# A three-helix minibinder against complex I intermediate-associated protein 30

Our target is NADH:ubiquinone oxidoreductase complex I intermediate-associated protein 30 from Wallemia mellicola. The site is a face of strands bordered by loops and short helices, with many arginines and some exposed hydrophobic side chains.

Here is the target: MLTSILSYLGLSHNDAVIFPPFKKEDFKTVDDRIRGGSSESKITVSEDGKSIIFYGTLDSRTLGGAGFASQSVEFDNPLNYPQSKYDGIVIDIANVDTFGPHTFAFNLKTTKPSYRDDGRRQSSIVYESDFTIEKPQSLWLEWDSFKPTYRGKPAEDAPALDTTHITEISLMCRSHFQKVANGPFHIKITSLKAYKPNDKPK

And here is our starting binder, 80 residues long: MKEIKKVYKQYYKTSLKDIEKFDELSDELMYLVFEYLQGEEEVEKIKKNELEVSGGIDEIMSFIYQDFGEYIKAEIKKDQ

Structure prediction before any mutation:
Amino acid sequence: MLTSILSYLGLSHNDAVIFPPFKKEDFKTVDDRIRGGSSESKITVSEDGKSIIFYGTLDSRTLGGAGFASQSVEFDNPLNYPQSKYDGIVIDIANVDTFGPHTFAFNLKTTKPSYRDDGRRQSSIVYESDFTIEKPQSLWLEWDSFKPTYRGKPAEDAPALDTTHITEISLMCRSHFQKVANGPFHIKITSLKAYKPNDKPK
Amino acid sequence: MKEIKKVYKQYYKTSLKDIEKFDELSDELMYLVFEYLQGEEEVEKIKKNELEVSGGIDEIMSFIYQDFGEYIKAEIKKDQ
């Protein structure tokens, strides 16, 4: 009830758990196919909503050595994770079945979508954290691992990441210009949450 | 590829403090790269459906700067 009232009032998401429950309709596909590439990503959600499989194919050959496949989630109620309380994001990966790429990015945005006078979507700062995953494990992404970019260029003058107002997250498989193998990727995720200092194993 | 290299050099050196110029150069670079990779006809289709294209601009420019940019830099080096 309280969470529903806060959502209705346009307040924030304060629960450390972002997922589960997973819902397929929360995910928007953004693949290089929108620019004529050949990479593809998909999400399947388990029947009990407690896991997803992020899978697809990375294919950098069509775009001259570059490719990407991604899934994004926008939050009507921004995530509110004060750095006084939380040290970062943890992703629990329960299965990895990848013959191709092992390198991924987890990205954050802190602005809602806006549009230019000509109707095109206004670019915003993206805070990017890269990770490599070859076997089941928890990935502990500290706030300092998120590097700001604007249209792909490092944004040294960007505001510090406002972890109290995260409006969008995304998971991306990317070629790094032929440095990452083409082929199928398949990872099962069971949890996405903010973590406190004592949560991370020593 | 000649025009891509010219625009990329300008794009690479442009400060994000001059955001309007940076946005213009990145838009120009994006269309040149896609014309190179997919041809003029496909670029014209993209221009006609700009709302759908603009929905992926951050992602595609990340690819161009961070991923395809290594290829462009290698091509520039061949001229030297």

Every structure and binding outcome you will meet is computed rather than measured. We compare each design with the baseline, the best design so far.

## Helices 2 and 3 and the connecting loop

We begin with S54→Q and Q66→V. Binder S54 lies against target R120 and hydrogen-bonds to the R121 backbone, while binder Q66 bonds to target E128, R174 and G152. When it comes to this pair, predicted binding stays about where it was, and so does the baseline. The valine gives up those bonds, but the new glutamine reaches the backbones of target G119 and R121, which may compensate.

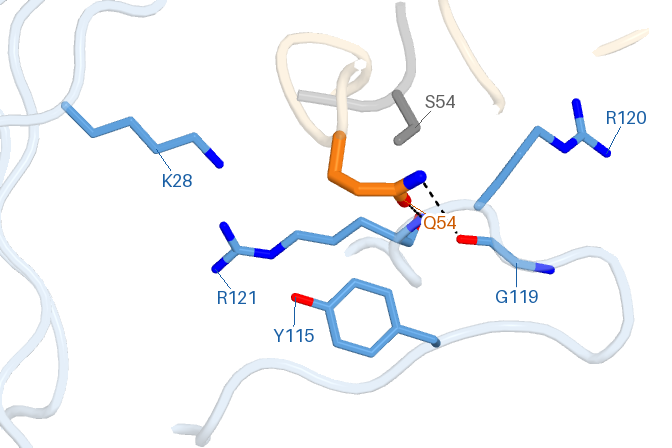
S54→Q near target Y115, G119, R120 and R121, with the old binder laid onto the new pose, the old side chain gray, the new one orange and target residues blue. Dashes in these pictures mark polar contacts in a single prediction; a bond that most other predictions lack is treated as absent in the text.

Next come M30→N and L51→I. Binder M30 only grazes target R35, and binder L51 rests on target G119. The modelled complex binds far less tightly than the baseline, and the binder cannot be placed reliably. Such modest contacts don't explain this, although asparagine and isoleucine both favor helices less than the residues they replace.

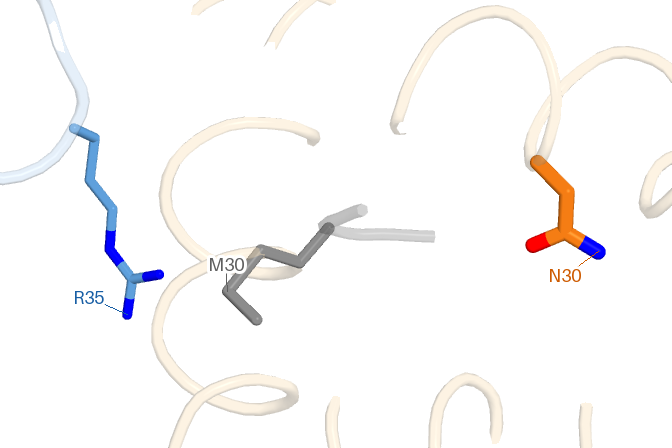
M30→N beside target R35, with the variant laid onto the earlier design's pose.

Now take L16→I, Q38→F and S62→D. Binder loop residue L16 touches target Y150, K153 and A155; Q38 bonds to the backbones of target R35 and G36; S62 bonds to target R174. After these substitutions, the binder shows a predicted gain in affinity, and all three enter the baseline. The pose shifts: the isoleucine extends to target D157 and A158, the phenylalanine covers target I34, R35 and L63, and the aspartate bonds to target S123. Added nonpolar contact may help, though we cannot divide the credit.

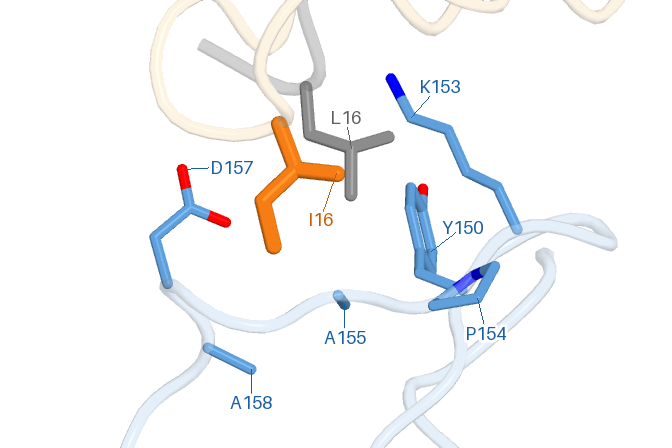
L16→I among target Y150, K153, A155, D157 and A158.

## The target's loop from Y150 to K153 and nearby surfaces

Consider Y11→F and M61→Y. Binder Y11, in helix 1, bonds to target K153 and the R151 backbone, while M61 scarcely reaches target I34. This design is predicted to underperform the baseline, so we drop it. The phenylalanine loses the R151 bond, and the new tyrosine bonds to that arginine. As the pose moves, binder F38 leaves target R35, so the bulkier tyrosine may be disturbing the fit.

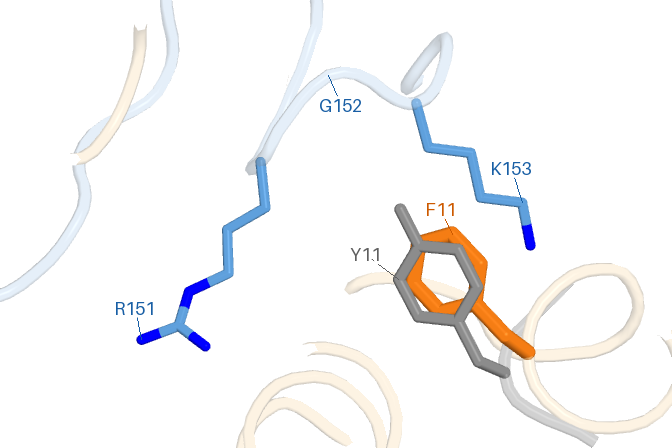
Y11→F beside target R151, G152 and K153.

We turn to Y12→Q, I60→F and I64→V. The backbone of binder Y12 bonds to target K153; I60 and I64 both touch target F68, and I60 also meets target I34. Here, predicted binding gets worse. The backbone bond survives, but the phenylalanine moves to target R35 and the valine has no lasting contact. Uncovering target F68 is a plausible cost.

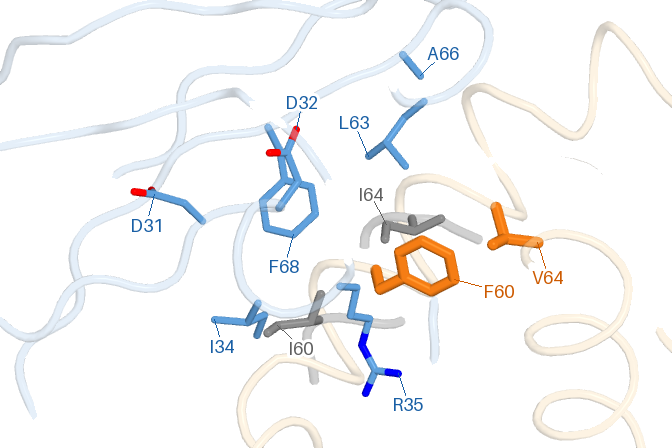
I60→F and I64→V near target I34, R35, L63 and F68.

Next are T14→A, F22→L and Q66→A. Binder T14 bonds through its backbone to target K153, F22 spans target Y150, R151 and K153, and Q66 bonds to target E128 and R174. The complex is expected to bind less tightly than the baseline. The backbone bond persists, but the leucine keeps only Y150 and A66 of the binder loses touch. Since valine at 66 was tolerated, the combined loss of contact seems likelier than those hydrogen bonds alone.

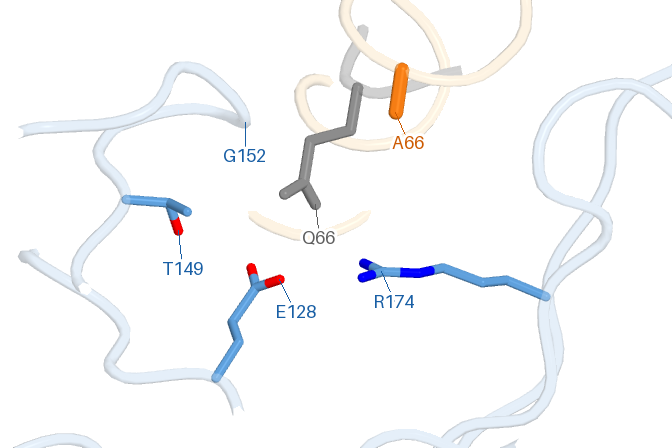
Q66→A near target E128, T149, G152 and R174.

Now I19→F and Y31→W, both in helix 2. Binder I19 sits against target Y150, and Y31 bonds to target R120. After this pair, the binder shows a large predicted loss in affinity, with no dependable pose. Both side chains grow, so crowding is possible, but we have no contacts to check.

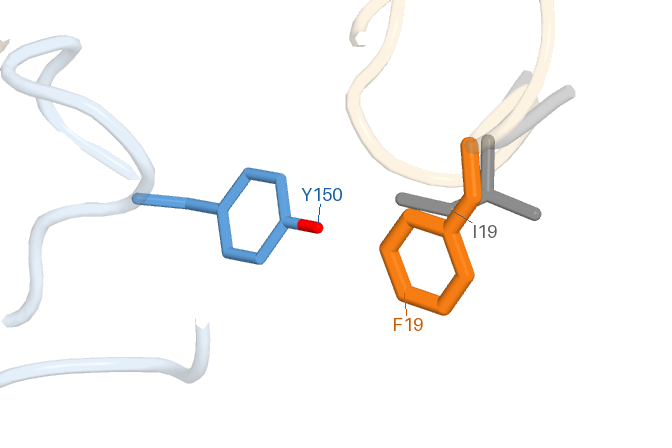
I19→F beside target Y150.

Take Y11→F again, with F22→M and D62→K. Binder Y11 bonds to target R151 and K153, F22 covers those two and Y150, and D62 meets target S123 and R151. This design is predicted to outperform the baseline and replaces it, carrying all three forward. In a shifted pose, the phenylalanine lies on target K153, and the methionine holds Y150 and K153. The lysine forms salt bridges with target E128 and D130, despite nearby R174. That charge pairing is an attractive explanation, though it is not isolated.

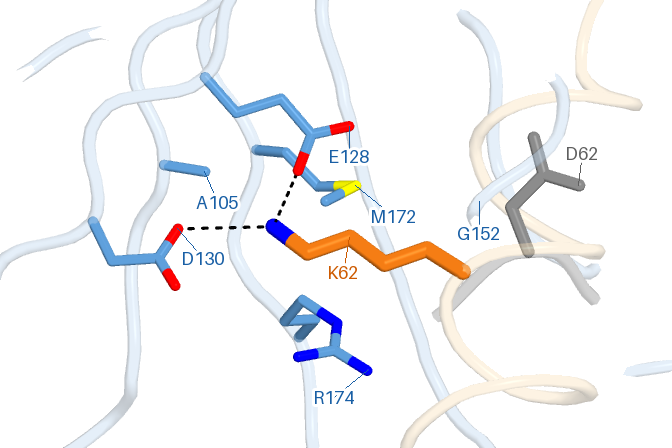
D62→K near target E128, D130, M172 and R174, with the old binder laid onto the new pose.

We move to T14→N, V53→I and M61→V. Binder T14 has its backbone bond to target K153, V53 has no regular partner, and M61 lies on target R151. With these, predicted binding gets much worse. The contacts at 14 and 61 remain, and the isoleucine brushes target I34. Binder K62 loses its bridge to target D130, and the valine may weaken helix 3, but the size of the drop is unexplained.

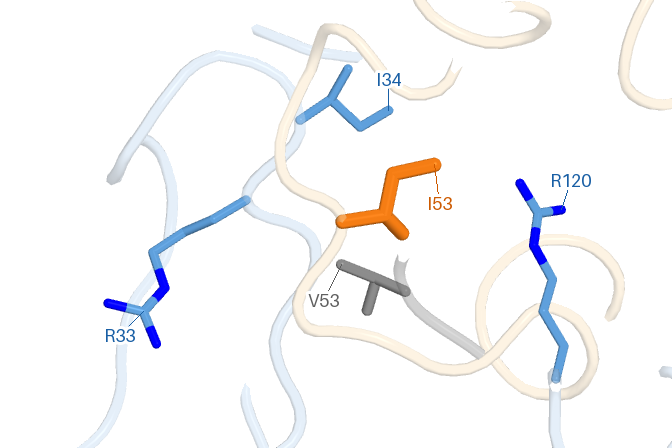
V53→I near target R33, I34 and R120, with the old binder laid onto the new pose.

Next, K6→E joins two reversions, F11→Y and I16→L. Binder K6 makes no lasting contact, F11 touches target K153, and I16 touches target Y150, D157 and A158. The modelled complex binds about as tightly as the baseline, which stays. The tyrosine bonds to the target's Y150 and R151 backbones, and the leucine adds target I125 and A155. Apparently either similar side chain can serve at 11 and 16.

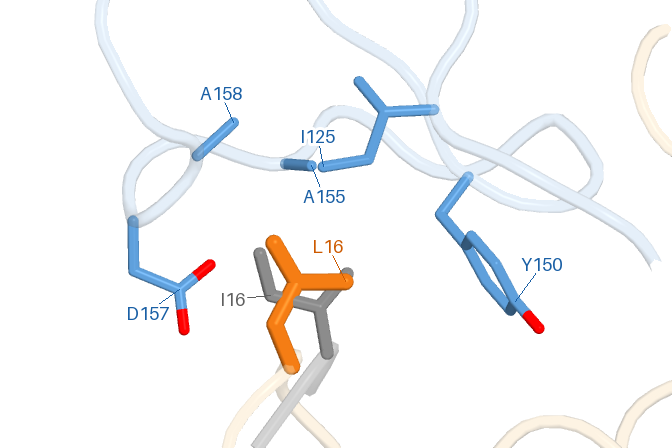
I16→L among target I125, Y150, A155, D157 and A158.

## Around the target's R120, I34 and R35

Consider F11→W, S26→K and E50→T. Binder F11 lies on target K153, S26 bonds to target R151, and E50 forms a salt bridge with target R120. After these substitutions, predicted affinity falls far below the baseline, and no trustworthy pose emerges. A lysine facing R151 could be repelled, though the larger ring or the threonine could also be responsible.

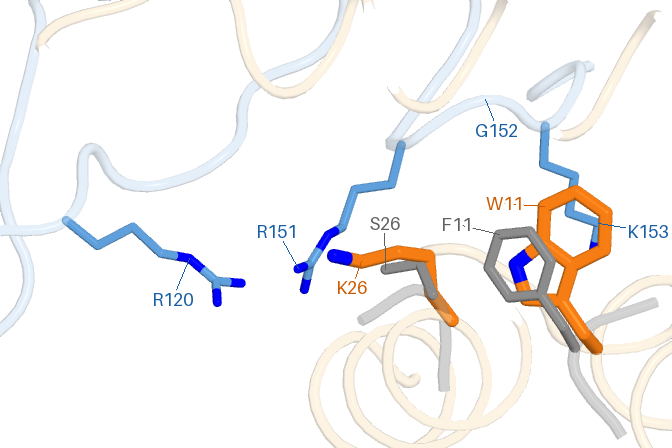
F11→W and S26→K near target R120, R151, G152 and K153.

Now K13→L, E50→L and Q66→F. Binder K13 skims target K153, E50 pairs with target R120, and Q66 bonds to the target's G152 backbone. This design is predicted to perform like the baseline and is not kept. L50 lies on target I34 and R120, and the phenylalanine on target P154, while binder D58 loses its bridge to target K109. Nonpolar contacts may be offsetting polar losses.

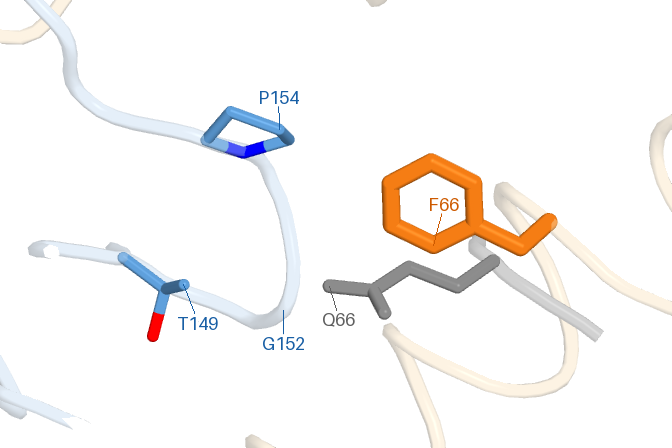
Q66→F near target T149, G152 and P154.

Then come I46→M and E50→W in helix 3. Binder I46 touches target R35, and E50 has its bridge to target R120. For this pair, predicted binding gets better, and both join the baseline. The methionine stays on R35, the tryptophan spreads over target D118 and R120, and binder E42 gains a bond to the target's G36 backbone. A broad ring suits arginine's flat charged group, which may contribute, though the methionine could matter too.

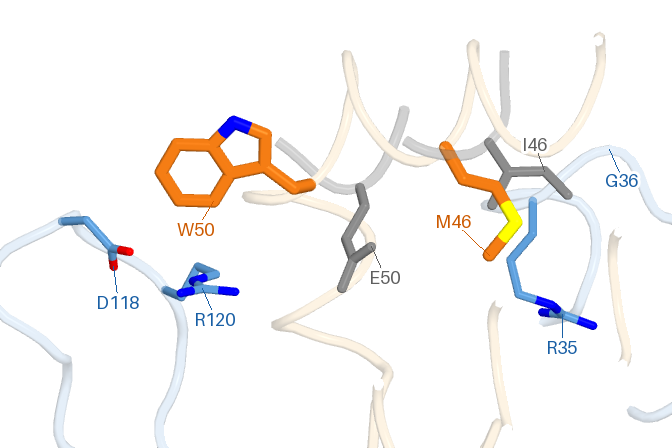
E50→W and I46→M near target R35, G36, D118 and R120.

We next see T14→V, E52→F and M61→Y. Binder T14 bonds through its backbone to target K153, E52 rests on target I34, and M61 on target R151. The complex is expected to bind far less tightly than the baseline. The backbone bond remains and the tyrosine bonds to target R120 and R151, but the phenylalanine finds no stable partner. Binder E42 also loses target G36, suggesting that this edge is disturbed.

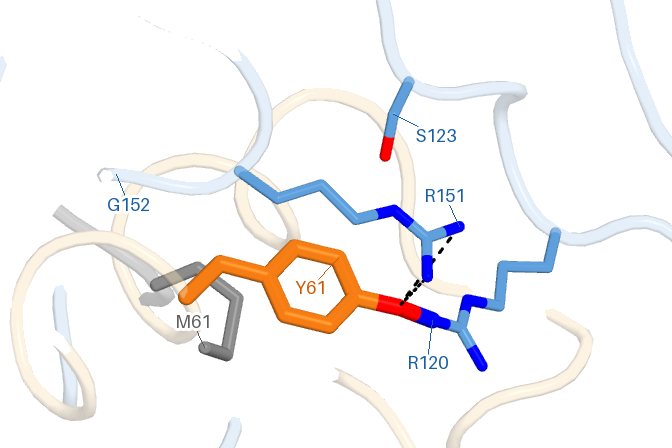
M61→Y near target R120, S123, R151 and G152.

## Helix 3 across the site

Take M46→L, M61→Y and F63→M. These binder residues touch target R35, target R151, and target A66 and F68, respectively. After the substitutions, the binder shows a predicted loss in affinity. All those contacts survive, so they explain little, though binder E42 and S54 lose bonds to the target backbone. Every design with Y61 has fallen behind, hinting at a poor fit.

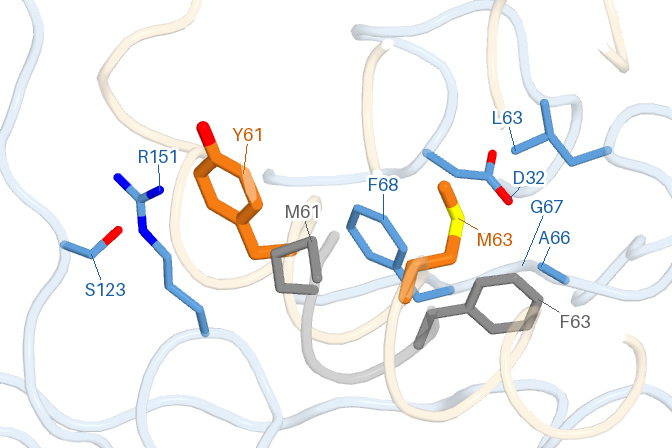
F63→M and M61→Y near target L63, A66, F68 and R151.

Now pair E52→F with I60→F. Binder E52 touches target I34, and I60 touches target R35. This design is predicted to underperform the baseline by a wide margin. F52 merely grazes target R120, and F60 moves to target F68. Reaching F68 is evidently not enough, and the ring may simply be too bulky at 60.

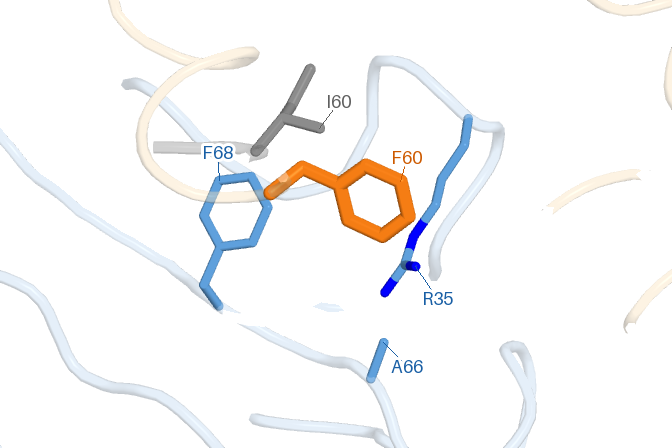
I60→F near target R35, A66 and F68.

Here are Y12→E and E52→F. Binder Y12 has a backbone bond to target K153, and E52 lies on target I34. With these, predicted binding gets worse. The backbone bond holds, but the phenylalanine hardly reaches I34, and binder W50 loses target R120. The ring may unsettle its neighbors, although losing the tyrosine could also count.

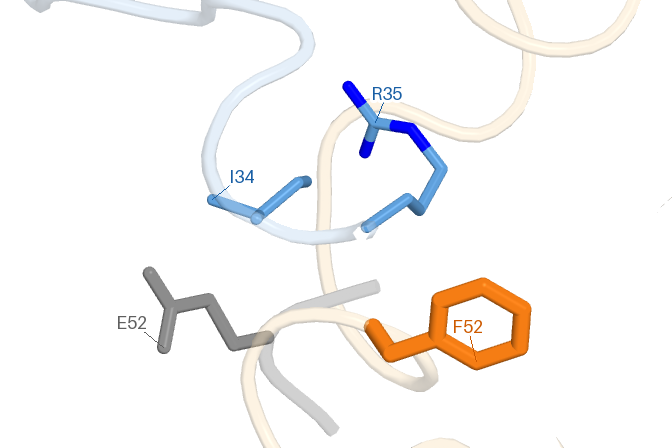
E52→F beside target I34 and R35.

Now E52→F comes with V53→W. Binder E52 rests on target I34, which V53 only brushes. The modelled complex binds less tightly than the baseline. The tryptophan takes up I34, while the phenylalanine makes no lasting contact. Every F52 design loses the bond between binder E42 and target G36, a suggestive pattern, though F52 never appears alone.

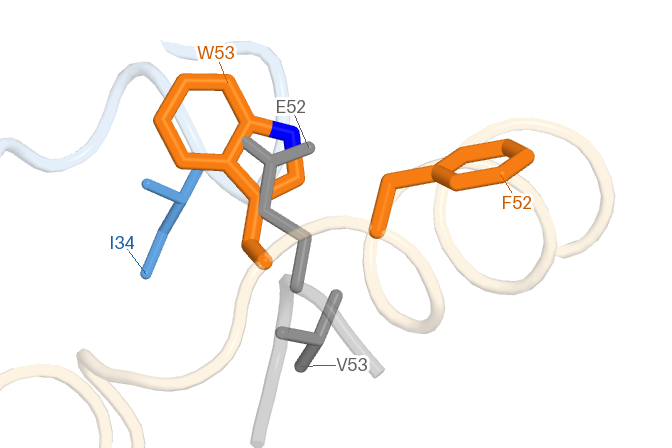
V53→W and E52→F beside target I34, with the old binder laid onto the new pose.

## What this target wants

Our best design carries Y11→F, L16→I, F22→M, Q38→F, I46→M, E50→W and S62→K. It is predicted to bind far better than the start, with a confidently modelled interface.

Its sequence is: MKEIKKVYKQFYKTSIKDIEKMDELSDELMYLVFEYLFGEEEVEKMKKNWLEVSGGIDEIMKFIYQDFGEYIKAEIKKDQ

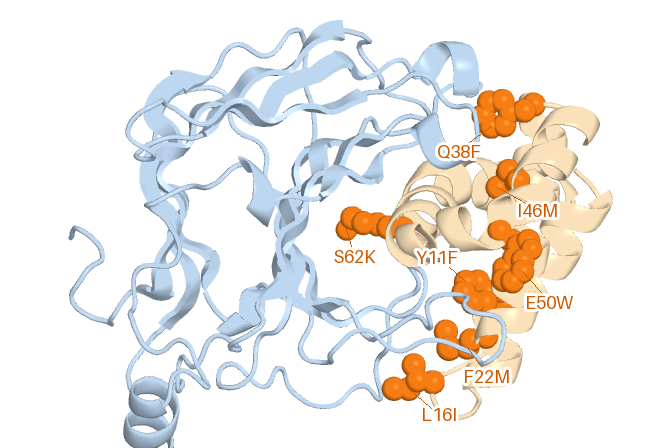
The whole final complex, with the target pale blue, the binder pale orange and side chains that differ from the start as orange spheres.

The predictions favor nonpolar side chains along target Y150 and K153: phenylalanine or tyrosine at binder 11, isoleucine or leucine at 16, isoleucine at 19 and methionine at 22. Target R151 is met by binder D23, S26 and D27. On the strands, the favored charges are binder D58 against target K109 and binder K62 against target E128 and D130, while binder 66 is more forgiving.

Elsewhere, the predictions favor broad hydrophobic contact: binder F38 on target L63, M46 on target R35, W50 on target D118 and R120, and F63 on target A66 and F68. They lean against aromatic rings at binder 52, 60 and 61, and more tentatively against lysine at 26 or larger residues at 19 and 31. Because the substitutions always came in groups, each of these preferences remains an inference.